The target was a type II toxin-antitoxin system PemK/MazF family toxin from Alphaproteobacteria.

Target sequence: MAIREHPTIGTVVTCNFQSGFVAPEMVGRRPVVVISPKMKGRPGLCTIVALSTTPPDPVRQYHCQIDIRPRLPDPWRSEGVWVKGDMINAVGFHRLDLIRLGKDPYGKRRYLYEPLSDYNLERLPTDMNRLGIPIRPRD

Starting binder: DESVEFYEIVIENNARNLGSDKPLNESLVLIIALLMSFAKSREDKLKILELGLEIVQKYKRGKDDEEVFEELLKIYEEFINR

Folding the sequences together gives this model.
Amino acid sequence: MAIREHPTIGTVVTCNFQSGFVAPEMVGRRPVVVISPKMKGRPGLCTIVALSTTPPDPVRQYHCQIDIRPRLPDPWRSEGVWVKGDMINAVGFHRLDLIRLGKDPYGKRRYLYEPLSDYNLERLPTDMNRLGIPIRPRD
Amino acid sequence: DESVEFYEIVIENNARNLGSDKPLNESLVLIIALLMSFAKSREDKLKILELGLEIVQKYKRGKDDEEVFEELLKIYEEFINR
């Protein structure tokens, strides 16, 4: 389902990286987390960080693994999902769609609206101090 | 340095497509502002601005990209004068 208003921080959506992105940038449709609030003067833009089931190589301090509940649907289903903090982008809403979770018992389509838990949000590499990265930048 | 590497990768990824697409150009300034809000020290904030200027200078190709550079330069000059 298309995104028409700025999602709440921590919302997990899909982002289309196919247009205007080329390898080694993130390409294809991937799950992402919304990491910025609605910003004055920036209508229709959203800042996101990419998720992946593939571990980064090498693992850096701006990477972390989170356990998303409920689990994302295939093909992103995993016991642990990697947050690739170096894959932060500002994107237009046109790239974003809600993640479909199937149907409820009445046959109505369900979507993932609930943002990540506070525990997971605090672990995102967008708050370097909370991930155990030093207060000062690394030399 | 992982912090410098992080700032550089994020800025580079958002700078490579600088051009006449105004939403994309505005996105780069937004990304730099976001990175500055993540940074805890004046040193890191200054480094982010310096990297932003360097990377934009590297990729700028036309008049709209000059506007991004000039906006960042104004932010930088205001920051160093605080």

Every structure and every shift in binding described here was computed, not measured.

## Mutant 1: E5L, R16Y, L30F, F38W

In the starting binder, E5 and R16 formed salt bridges with target R60 and E25. L30 lay against target M39 and R42, and F38 against target T126. As a result of the four changes, predicted affinity decreased. No reliable pose emerged, though losing two charge pairs was a plausible cause.

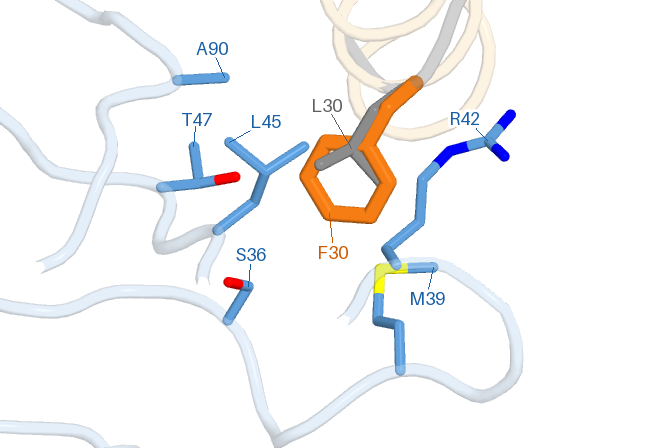
L30F overlaid on the earlier pose near target M39, R42 and L45, with the old side chain gray, the new one orange and target residues blue. The close-ups each come from a single predicted structure, whose polar contacts are dashed; the description keeps to bonds found in a majority of the models.

## Mutant 2: R16I

This mutant, also built from the starting design, replaced only the arginine paired with target E25. It was predicted to be the weaker binder. Its placement was uncertain, but isoleucine cannot form a salt bridge, suggesting that the charge was useful.

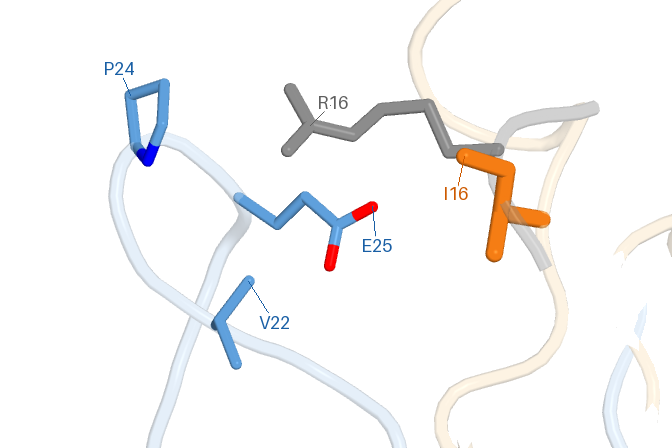
R16I overlaid on the earlier pose near target V22, P24 and E25.

## Mutant 3: F6K, I9E, I31E

Binder F6 touched target Y62, G85, D86 and I88, while I9 touched target D86, and I31 target N89 and A90. Charging all three was likely detrimental to binding. The mutant could not be placed reliably. Burying charges is costly, and E9 may also have repelled target D86.

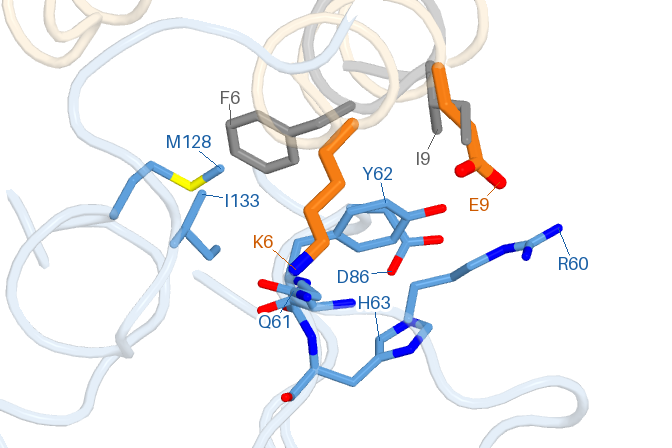
F6K and I9E overlaid on the earlier pose near target Y62 and D86.

## Mutant 4: S3A, L24E, I31V, L34V

Binder S3 and L24 had no lasting target contacts. On helix 2, I31 met target N89 and A90, and L34 met target T47. Predicted affinity went up sharply, and this mutant became the incumbent, the design on which further changes were built.

The binder shifted. Its loop residue E24 formed a salt bridge with target R95, touched V91 and hydrogen-bonded to the G92 backbone. Binder V31 kept target A90, V34 touched target S36 and T47, and A3 stayed free. Binder E26 also paired with target R42. Smaller side chains may have let the helix settle as the loop gained a foothold, but no change was tested alone.

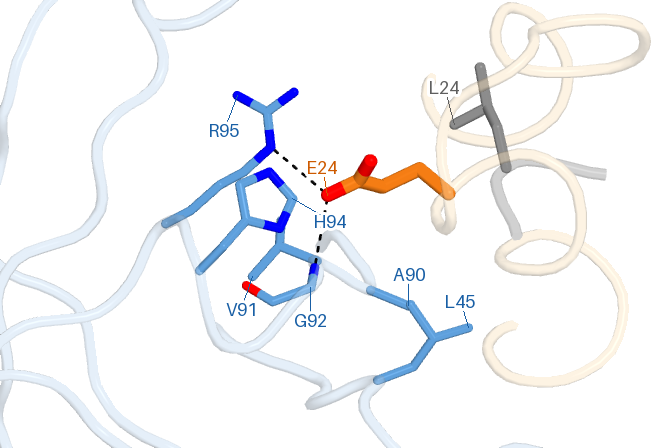
L24E with target V91, G92, H94 and R95.

## Mutant 5: E26R

Binder E26 held that new salt bridge to target R42. With its charge reversed, modelled affinity decreased. R26 only grazed target R42 and L45, and nearby loop contacts with target H94 and V91 disappeared. In this pose, the change probably swapped attraction for repulsion.

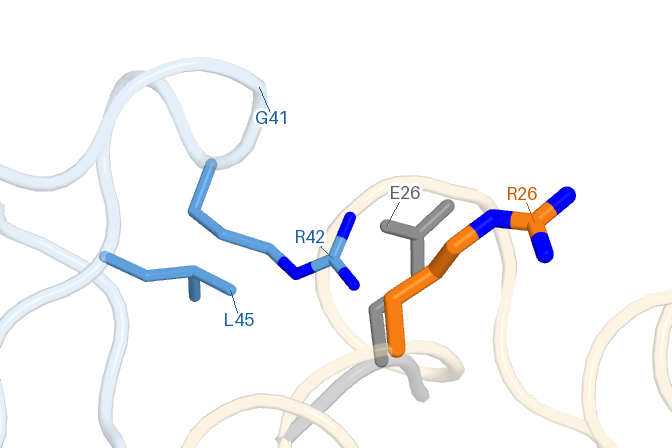
E26R with target G41, R42 and L45.

## Mutant 6: E71Y

E71, on binder helix 4, also paired with target R42. The tyrosine mutant was predicted to be a much weaker binder than the incumbent. It had no dependable pose, but a neutral ring was presumably a poor substitute for an acid facing arginine.

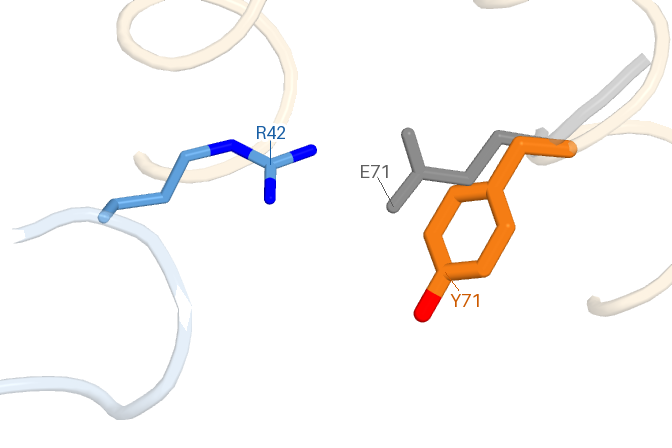
E71Y overlaid on the earlier pose beside target R42.

## Mutant 7: F6W, E26R, A33E

Binder F6 sat among target Y62, G85, D86 and I88, E26 paired with target R42, and A33 brushed target M39. Together, the changes were likely beneficial for binding, and all three entered the incumbent.

The pose moved again. W6 kept target Y62 and I88, reached L131 and I133, and hydrogen-bonded to the G85 backbone, which phenylalanine's ring cannot do. Binder E33 now paired with target R42, while R26 turned to target F21, E25 and the G20 backbone. E26R had fared poorly alone, so its companions may have outweighed it or given it a more suitable setting.

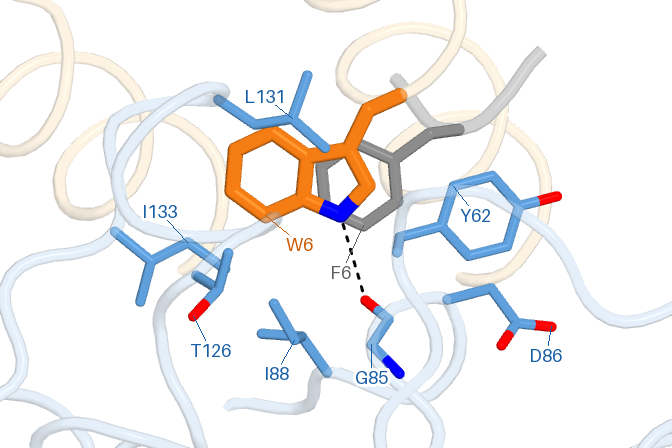
F6W with target Y62, G85, I88, L131 and I133.

## Mutant 8: E5Q, N14W, S37T, F38Q

Binder E5 engaged target R60 and Q61, and N14 hydrogen-bonded to the target's I88 backbone. S37 skimmed target M39, while F38 rested on target I35, G132, I133 and P134. Predicted affinity went down steeply. With no trustworthy pose the cause stayed open, though tryptophan may have been too bulky for asparagine's place.

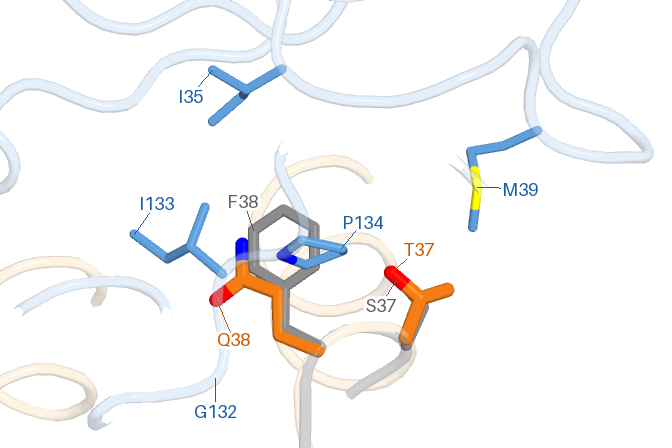
F38Q and S37T overlaid on the earlier pose near target I35, M39 and I133.

## Mutant 9: I9M, V31I, F38L, E71R

Binder I9 touched target Y62 and D86, V31 target N89 and A90, and F38 the patch around target I35. E71 paired with target R42. As a result of these changes, computed affinity decreased greatly. The pose was unresolved. Repulsion between binder R71 and target R42 was a reasonable suspect, but the hydrophobic swaps could have contributed.

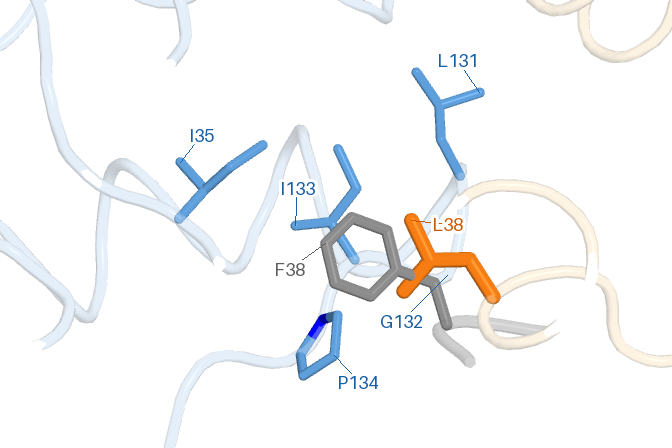
F38L with target I35, I133 and P134.

## Mutant 10: A3L, V31T, E33K, F38Y

Binder A3 had no regular partner, V31 met target N89 and A90, E33 paired with target R42, and F38 covered the target's I35 patch. This mutant was expected to be by far the weaker binder.

In a shifted pose, L3 reached target Q61 and D127, and Y38 moved to target L131. However, T31 scarcely reached target A90 and K33 had no partner. The new packing apparently could not repay the lost salt bridge and loosened helix 2 contacts.

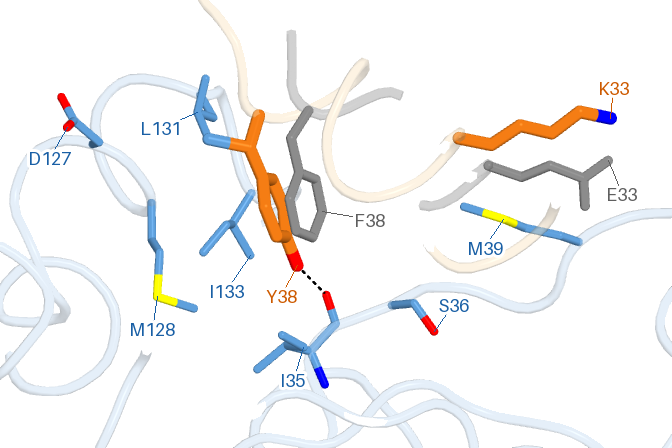
F38Y and E33K with target I35, M39 and L131.

## Mutant 11: Y7S, N13D, K40F

Binder Y7 made no consistent target contact, N13 hydrogen-bonded to the target's D86 backbone, and K40 grazed target N129. The combination was likely very detrimental to binding. No clear pose was available to explain it, although D13 may have been repelled by target D86.

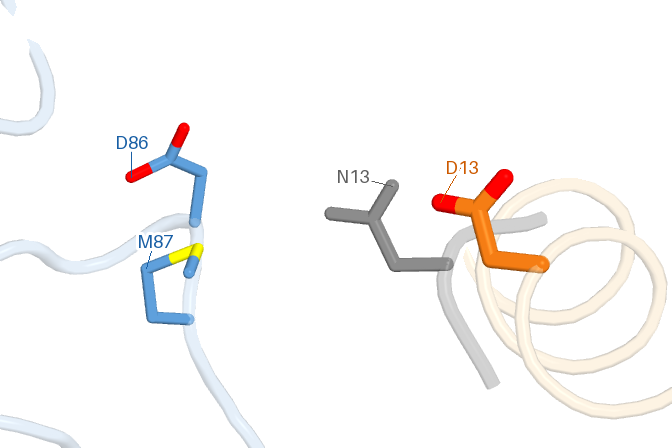
N13D with target D86 and M87.

## Mutant 12: Y7F, N14H, P23Q, E71Q

Binder Y7 lacked a target partner and P23 only brushed target L45, whereas N14 bonded to the target's I88 backbone and E71 paired with target R42. Predicted affinity fell sharply. The mutant could not be positioned with confidence, perhaps because both polar anchors were disturbed.

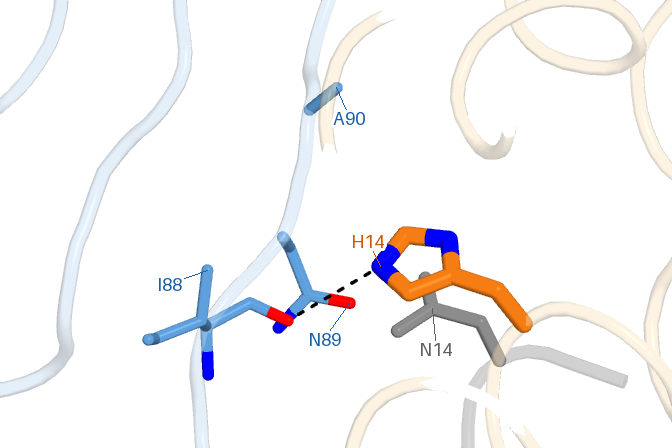
N14H with target I88, N89 and A90.

## Mutant 13: N25D

Binder loop residue N25 used its backbone to hydrogen-bond with target G92 and R95. As a result of N25D, predicted affinity increased, and the change joined the incumbent.

D25 kept the bond to target G92, formed a salt bridge with R95, and both touched and hydrogen-bonded to H94. Aspartate is nearly the same shape as asparagine, so it probably added a complementary charge without upsetting the loop.

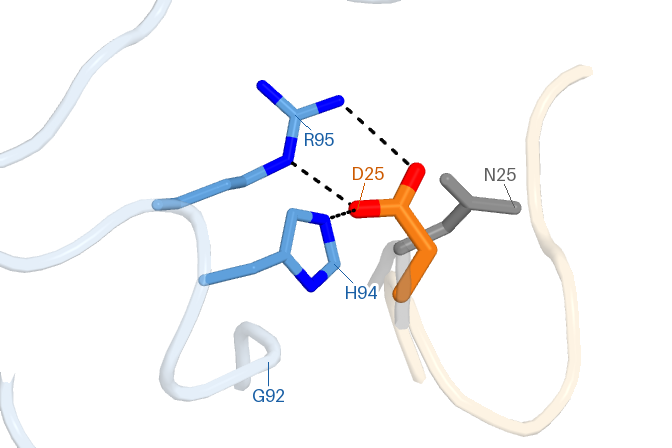
N25D with target G92, H94 and R95.

## Mutant 14: R26I, V29D, E71Q

Binder R26 contacted target G20 and F21, while V29 lay at the edge of target R42, the partner of binder E71. Built from the new incumbent, this mutant was modelled as a much weaker binder.

D29 gained a salt bridge to target R42, but binder E33 lost its own, and neither I26 nor Q71 held a target contact. The new acid seemingly could not replace the established network.

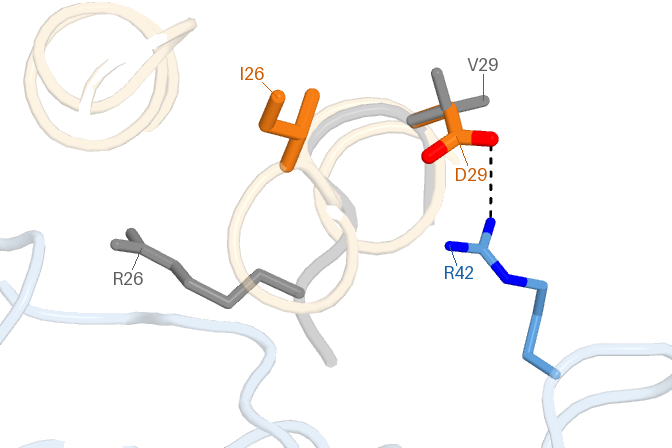
R26I and V29D near target R42, with the earlier binder overlaid on the new pose.

## Mutant 15: E71W

Here only binder E71, paired with target R42, was replaced. The change was likely detrimental to binding. W71 made just glancing contact with the arginine. Rings can stack against arginine, but this result and E71Y suggested that the site preferred a negative charge.

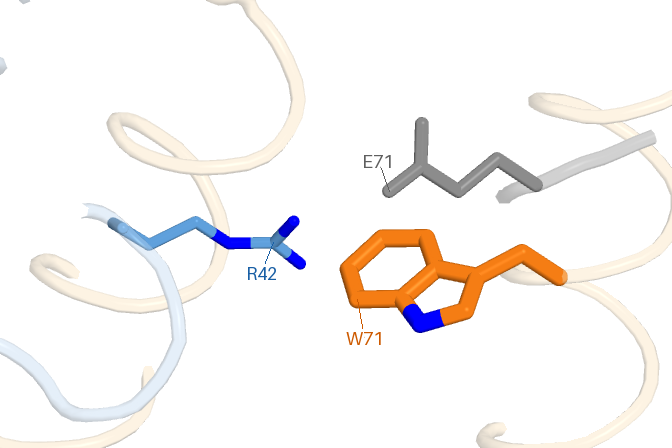
E71W beside target R42.

## Mutant 16: W6V, V29I, E33D

Binder W6 contacted target Y62, G85, I88 and L131. V29 brushed target R42, and E33 paired with it. Predicted affinity went down.

I29 now leaned on target R42, but the shorter D33 lost the salt bridge. V6 touched target Y62, D86 and M128, giving up I88, L131 and the G85 hydrogen bond. Reach probably mattered at one or both shortened positions.

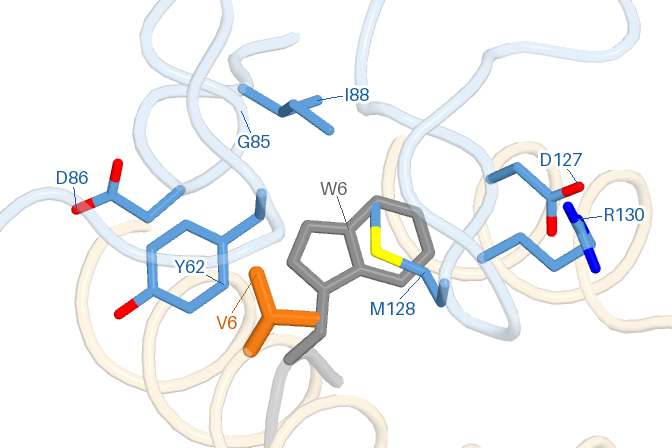
W6V with target Y62, G85, D86, I88 and M128.

## Mutant 17: W6Y, V31E, E71K

Binder W6 sat against target Y62 and I88, V31 against target N89 and A90, and E71 paired with target R42. With these changes, expected affinity decreased greatly. No credible pose emerged. An acid at a packing site and a lysine facing arginine were both plausible liabilities, leaving tyrosine's effect unknown.

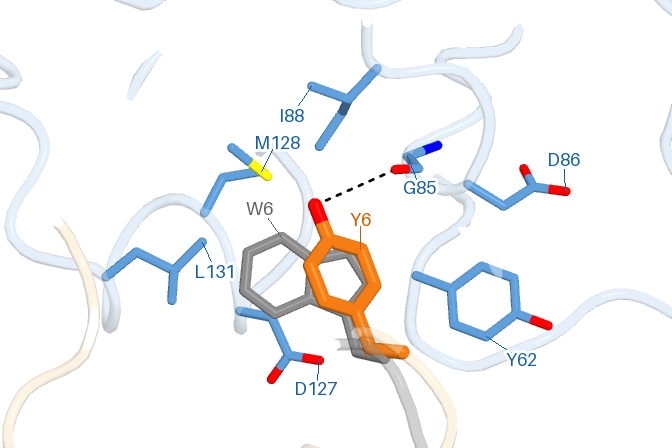
W6Y with target Y62, G85, I88 and L131.

## What the predictions favored

The best design was mutant 13, predicted to bind far better than the start. It carried S3A, F6W, L24E, N25D, E26R, I31V, A33E and L34V.

Final sequence: DEAVEWYEIVIENNARNLGSDKPEDRSLVLVIEVLMSFAKSREDKLKILELGLEIVQKYKRGKDDEEVFEELLKIYEEFINR

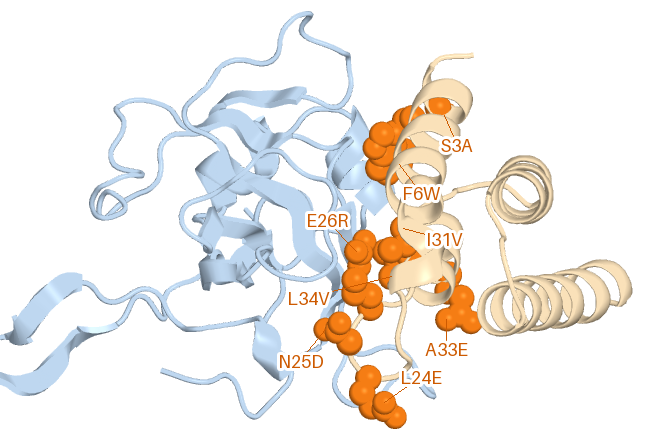
The final complex, with the target pale blue, the binder pale orange and side chains that differ from the start as orange spheres.

The predictions most clearly favored acids facing the target's arginines. Single changes supported binder D25 against target R95 and binder E71 against target R42. Binder E33 also reached R42, though it was tested only in combinations.

On helix 1, the favored design placed a large aromatic, W6, and the hydrophobic I9 and V10 against target Y62, D86 and I88. Binder E5 paired with target R60, while the neutral amides N13, N14 and N17 bonded to the target backbone, as did loop residue R26. On helix 2, L30 and the compact V31 and V34 covered the target surface around M39, T47 and A90, with F38 on target I35.

The predictions argued against replacing the acid at binder position 71 and, in the starting design, against losing R16. With less certainty, since the changes came in groups, they also disfavored charges at binder positions 6, 9, 13 and 31, rings at 14, replacements for F38, and shorter side chains in place of W6 or E33.